Interviewer: The target is 8-oxo-dGTP diphosphatase from Bacteroidota: MINVVCAIIVIDNKILVTQRSGNMQMPFKWEFPGGKLEANESEIDCVKREIKEEINIEIEIIQKLTNSVHSYPTFTINLIPFLAYYVSGNIQLLEHLRHRFLKIDELSQLDWADADISIVRQIQALTI

The starting design is a 63-residue minibinder: NNEEETRAELTGKTAAPKARRAQREVRMLFKKLRRLQAEGEEEHAEEIQATRQMIIMLLFGLV

Here is the predicted structure of the unmutated complex.
């Protein structure tokens, strides 16, 4: 099982979402940005580090959401999601193909990676 | 072009006055959240959750 953190980054009632590059597994799928949890690293430190490395922005964590455990044919992912607030920085995509800022009701139009689908549903439930 | 418009919104140069006030208020509430957590997550659980809820509502433009 692979432990991966991700961030749902909110700015001005929109959420930052990113598209996987053609060189990645599950190419062109949309996801919340993040990365693998490293040994001796807290989940919160990991997600802040990954977002800085991949997107070049600073975030603060509002709360942890519910993990998404998803089984692909050759591995299981434990996706560990954090609702986050943008603090500073200019977006530079160092790994992903593109990004968008979407309102909650626009999230369903994207072709999400399977593991991220349950997180999209959790976010949509926050505003009920 | 959504990406170009979103970059301007991200920097705050074209953000509406309500959005700028909400961002400042969220930063103040986040400082409160950190203080409450440092004082005791269980002791302050109700106020922590209320603070998180207000942050969420401000960020999504619900207040």
């Amino acid at each position: 099982m692979i432990n991966v953190v991700c961030a749902i980054i909110v700015i001005d009632n929109k959420i930052l979402v990113t598209q996987r590059s053609g060189n990645m597994q599950m190419p062109f799928k949309w996801e919340f940005p993040g990365g693998k949890l490293e040994a001796n690293e807290s989940e919160i430190d990991c997600v802040k580090r990954e977002i800085k490395e991949e997107i070049n922005i600073e975030i603060e964590i509002i709360q942890k959401l519910t993990n998404s455990v998803h089984s692909y044919p050759t591995f299981t992912i434990n996706l560990i999601p954090f609702l986050a607030y943008y603090v500073s920085g200019n977006i530079q995509l160092l790994e992903h193909l593109r990004h968008r800022f979407l309102k909650i009701d626009e999230l369903s139009q994207l072709d999400w990676a399977d593991a991220d689908i349950s997180i999209v549903r959790q976010i949509q439930a926050l505003t009920i | 072009n959504n990406e170009e418009e979103t970059r301007a919104e991200l920097t705050g140069k074209t953000a509406a006055p309500k959005a700028r006030r909400a961002q400042r208020e969220v930063r103040m509430l986040f400082k409160k959240l950190r203080r409450l957590q440092a004082e005791g997550e269980e002791e302050h659980a109700e106020e922590i959750q209320a603070t998180r809820q207000m942050i969420i509502m401000l960020l999504f433009g619900l207040v």

How does it sit on the target?

Designer: It uses three helices. On helix 1, L10 lies against target I11, Y86 and I91. On helix 2, V26 and R27 cover target Y85, and R34 forms a salt bridge with target E60. On helix 3, R52 hydrogen-bonds to the backbone of target I62, while L59 and F60 meet a hydrophobic patch around target V10. These structures, and every verdict on binding, come from computation rather than measurement.

Interviewer: With that as our template, what does L10->R + R27->F + L59->K do?

Designer: This mutant is less likely to bind, by the model. It has no reliable pose, so only the old contacts offer clues. Charges replace two leucines that lay on hydrophobic surfaces, and R27's hydrogen bond to the backbone of target V87 is presumably lost. Any of these could contribute.

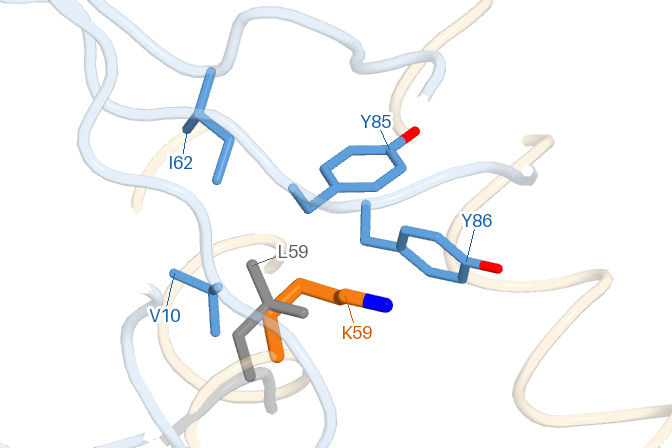
Binder L59->K near target V10, I62, Y85 and Y86, with the old side chain gray, the new one orange and target residues blue. Throughout, dashed lines are the polar contacts of just the one model drawn; the description keeps to bonds found in a majority of the models.

Interviewer: What about T11->Y, on helix 1?

Designer: It is predicted to be harmless. Threonine only grazes target N90, whereas tyrosine rests against target I11 and Y86. The added contact brings no clear predicted gain, so the template keeps T11.

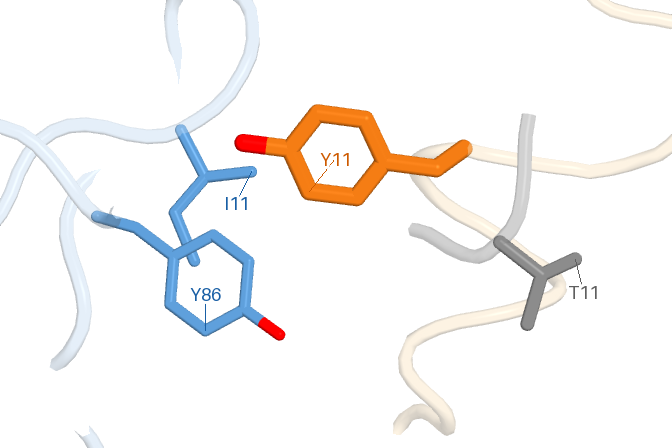
Binder T11->Y near target I11 and Y86, with the old binder laid onto the new pose.

Interviewer: And L59->A, on helix 3?

Designer: That is predicted to stabilize the complex greatly, and the mutant becomes the template. Alanine keeps leucine's contacts with target V10 and Y85 and its backbone hydrogen bond to target N13. Those contacts don't explain the gain, but a smaller side chain may let the helix settle with less crowding.

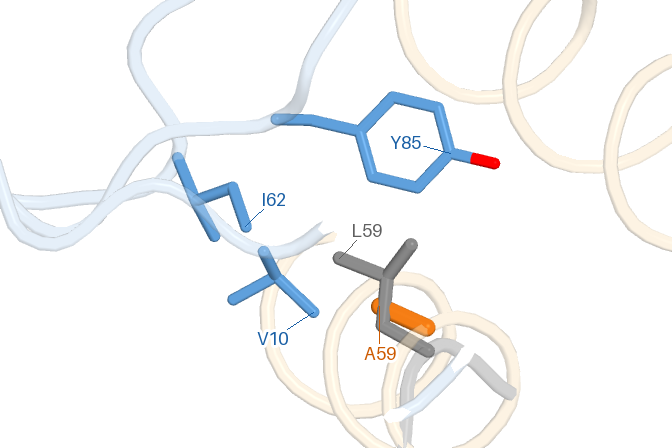
Binder L59->A near target V10, I62 and Y85.

Interviewer: How does L10->F + I56->S + A59->H fare?

Designer: By the model, it is far less likely to bind, and its placement is uncertain. Serine probably gives up I56's hydrophobic contact with target I62 and L83, while the rings at binder positions 10 and 59 may be too bulky. Their effects can't be separated.

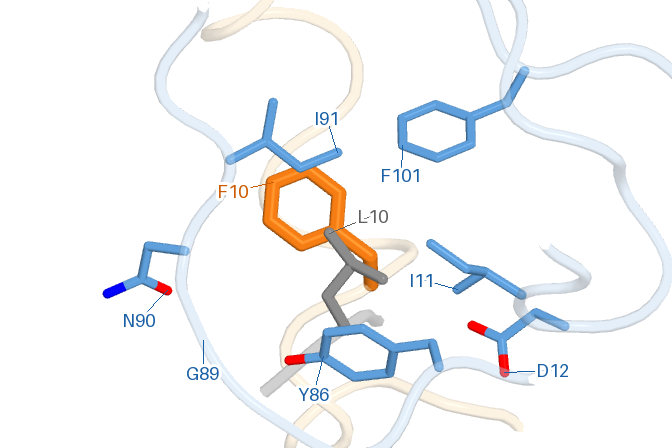
Binder L10->F near target I11, Y86, I91 and F101.

Interviewer: What happens with R52->F?

Designer: It is predicted to be very harmful. Phenylalanine still touches target I62, but loses the hydrogen bond to its backbone and the contact with target Q63. That suggests this strand needs a hydrogen-bond donor, which a phenyl ring cannot supply.

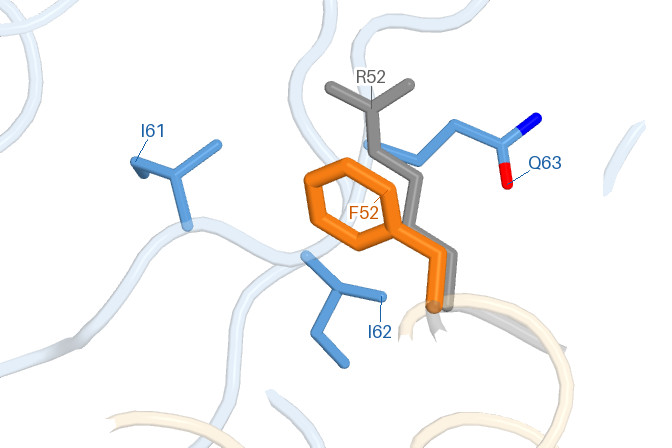
Binder R52->F near target I61, I62 and Q63.

Interviewer: And A19->Q, on helix 2?

Designer: The mutant is about as likely to bind, by the model. Alanine just brushes target D12, and glutamine does little more with target D12 and N13. The template is unchanged.

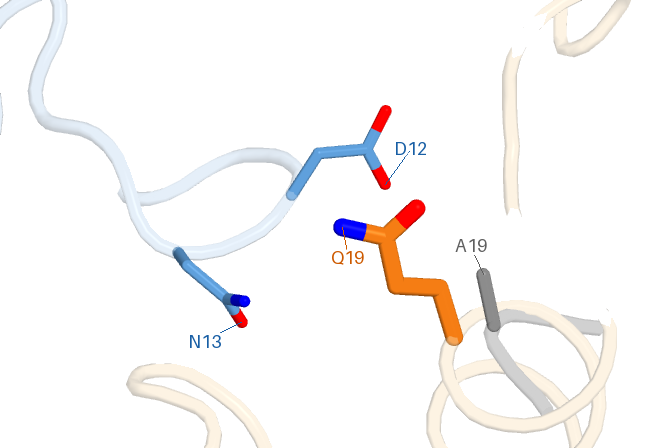
Binder A19->Q near target D12 and N13.

Interviewer: What about Q23->R, a turn further along?

Designer: It is predicted to be harmless, without a clear benefit, and isn't kept. Glutamine hardly reaches target Y85, while arginine forms a salt bridge with target D12. Surface ion pairs compete with water, which may explain the small return.

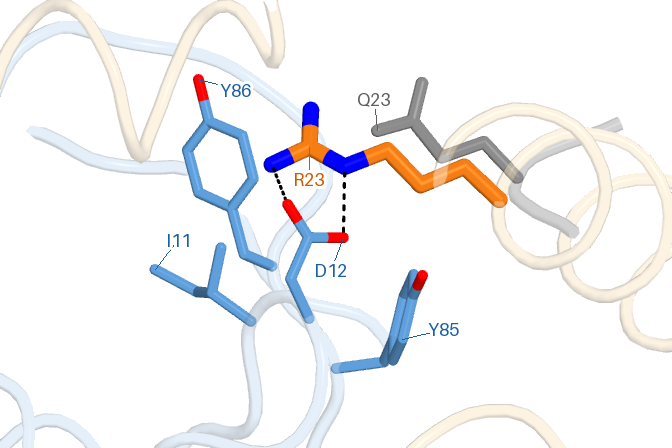
Binder Q23->R near target I11, D12, Y85 and Y86.

Interviewer: And the combination E9->M + A19->Q + Q23->R?

Designer: It is predicted to be helpful, and all three enter the template. On helix 1, E9 put a negative charge near target D12. Methionine removes that charge and lies against target I11, K14 and F101. Q19 now contacts target D12, and R23 pairs with its charge. Since those two were neutral singly, M9 is a plausible source of the gain, but the three may depend on one another.

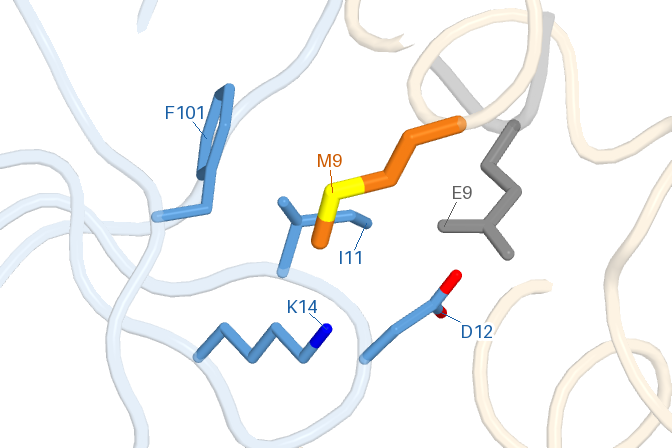
Binder E9->M near target I11, D12, K14 and F101.

Interviewer: What does R52->L do?

Designer: It is predicted to destabilize the complex severely, leaving no trustworthy pose. Like phenylalanine, leucine has no side-chain donor for the backbone of target I62. With both aromatic and aliphatic replacements faring poorly, that hydrogen bond looks important, though arginine's charge and reach may matter too.

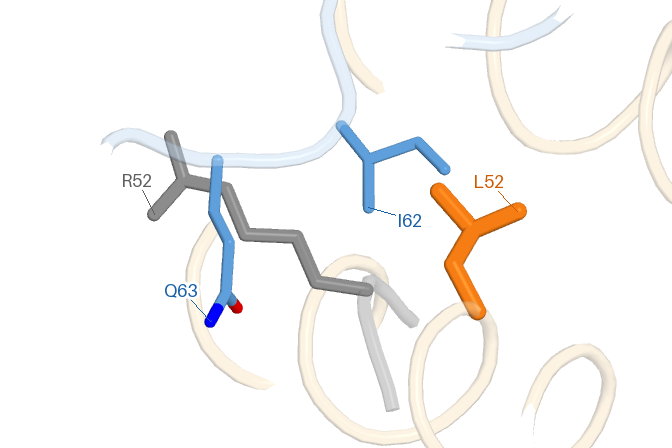
Binder R52->L near target I62 and Q63, with the mutant laid onto the earlier design's pose.

Interviewer: How about R27->K + F30->L + R34->Q, all on helix 2?

Designer: Together they are predicted to be harmless, and the template stays as it is. Lysine, like arginine in this template, only skims target V87. Leucine keeps the ring's contacts with target E60 and Y85 but not I61 and I62. Glutamine trades the salt bridge to target E60 for a hydrogen bond. This face seems to tolerate substitutes that do similar jobs.

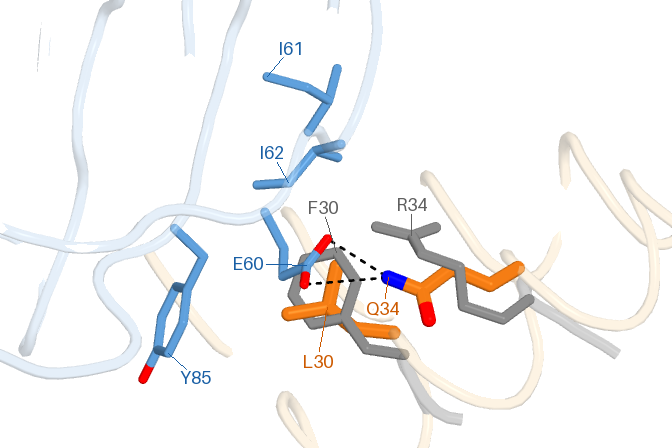
Binder F30->L + R34->Q near target E60, I61, I62 and Y85.

Interviewer: And M9->L + A16->T + F30->L?

Designer: This mutant is more likely to bind, by the model, and becomes the template. L9 keeps methionine's partners and adds target D12. Binder position 16, in a loop, has no lasting target contact either way. L30 again covers target E60 and Y85, and elsewhere F60 reaches target T127. The leucines may fit better, but no single mutation can take the credit.

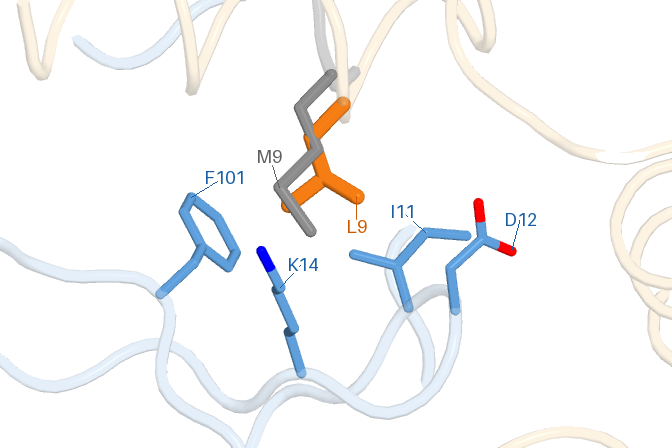
Binder M9->L near target I11, D12, K14 and F101.

Interviewer: What comes of T6->I + R52->L + F60->V?

Designer: It is predicted to be highly harmful. On helix 1, I6 loses threonine's hydrogen bond to target H99 and its contact with target I91. L52 loses the bond to the backbone of target I62. F60 spanned target V10, I15, L83, I104 and T127, of which valine reaches only I104. R52->L was very damaging alone, so the cost of the other two is unclear.

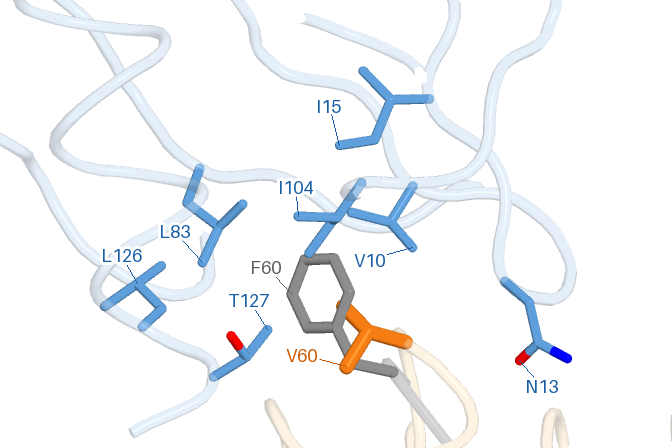
Binder F60->V near target V10, I15, L83, I104 and T127.

Interviewer: And L10->R + Q19->K + A59->N?

Designer: The model makes this one much less likely to bind. Arginine leaves leucine's hydrophobic site on target Y86, I91 and F101 for target N90, and K19 makes only glancing contact with target D12 and N13. N59 keeps alanine's contacts but adds polar bulk. Emptying the leucine site is a plausible cause, though it isn't isolated.

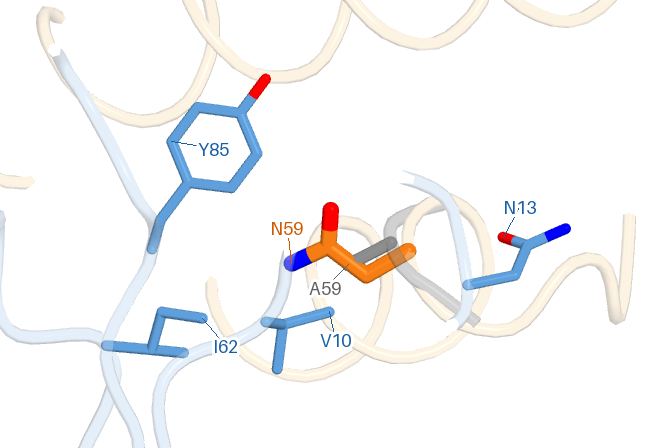
Binder A59->N near target V10, N13, I62 and Y85.

Interviewer: What about A59->Y by itself?

Designer: It is predicted to destabilize the complex strongly. Tyrosine retains the contacts with target V10 and Y85 and the backbone bond to target N13. Farther off, however, binder L9, L10 and R23 lose touch with target K14, F101 and I11, respectively. Bulk here may shift the whole binder, which would fit alanine's advantage over leucine and the poor showing of mutants carrying lysine, histidine or asparagine.

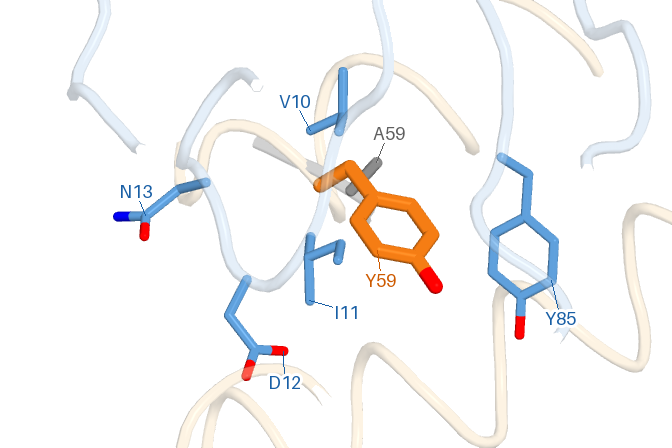
Binder A59->Y near target V10, I11, D12, N13 and Y85.

Interviewer: How does R23->K + I55->L + I56->V do?

Designer: It is predicted to be harmful. K23 keeps the salt bridge with target D12 but loses target I11, and L55 still meets target I62. The shorter V56 leaves target I62 and L83 for target L126. Even conservative changes may loosen the fit when combined.

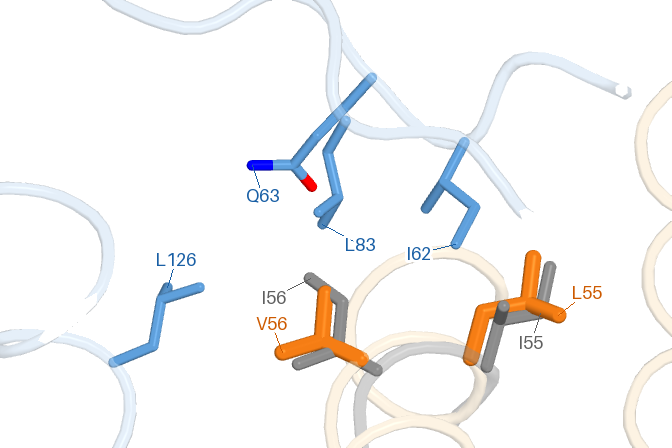
Binder I55->L + I56->V near target I62, Q63, L83 and L126.

Interviewer: And V26->I?

Designer: It is predicted to be neutral. Both side chains rest on target Y85, and the extra carbon finds no new partner, so V26 stays.

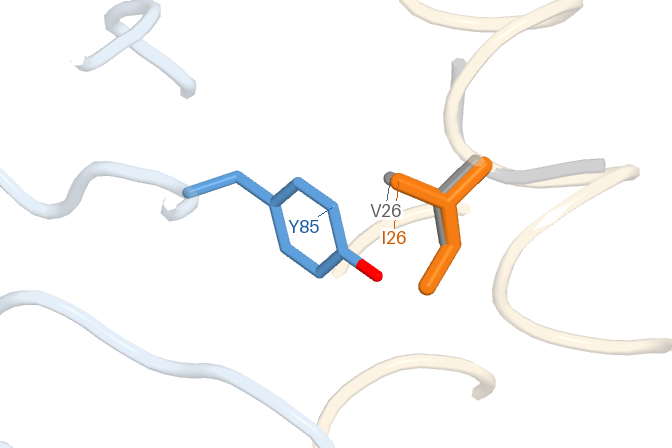
Binder V26->I beside target Y85.

Interviewer: Which design comes out best overall?

Designer: The one carrying E9->L + A16->T + A19->Q + Q23->R + F30->L + L59->A. By the model, it is far more likely to bind than the start, and its interface is predicted with confidence.

Its sequence is: NNEEETRALLTGKTATPKQRRARREVRMLLKKLRRLQAEGEEEHAEEIQATRQMIIMLAFGLV

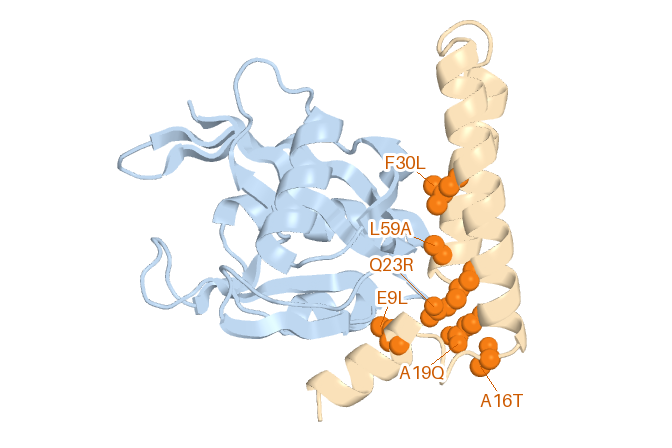
The final complex, with the target pale blue, the binder pale orange and side chains that differ from the start as orange spheres.

Interviewer: So what does this target want from a binder?

Designer: The predictions most clearly favor two features on helix 3: a small alanine at 59, against target V10 and Y85, and arginine at 52, bonding to the backbone of target I62. Less directly, they favor keeping I56 and F60 on the hydrophobic surface around target L83.

On helix 1, they favor leucines at 9 and 10 around target F101, with T6 bonding to target H99. On helix 2, Q19 and R23 suit target D12 in combination with a hydrophobic position 9, while positions 26, 27, 30 and 34 accept related side chains.

The predictions argue against bulk at binder position 59 and hydrophobic replacements at 52. From combined mutations only, they also caution against an acid at 9, arginine at 10 and smaller side chains at 56 or 60.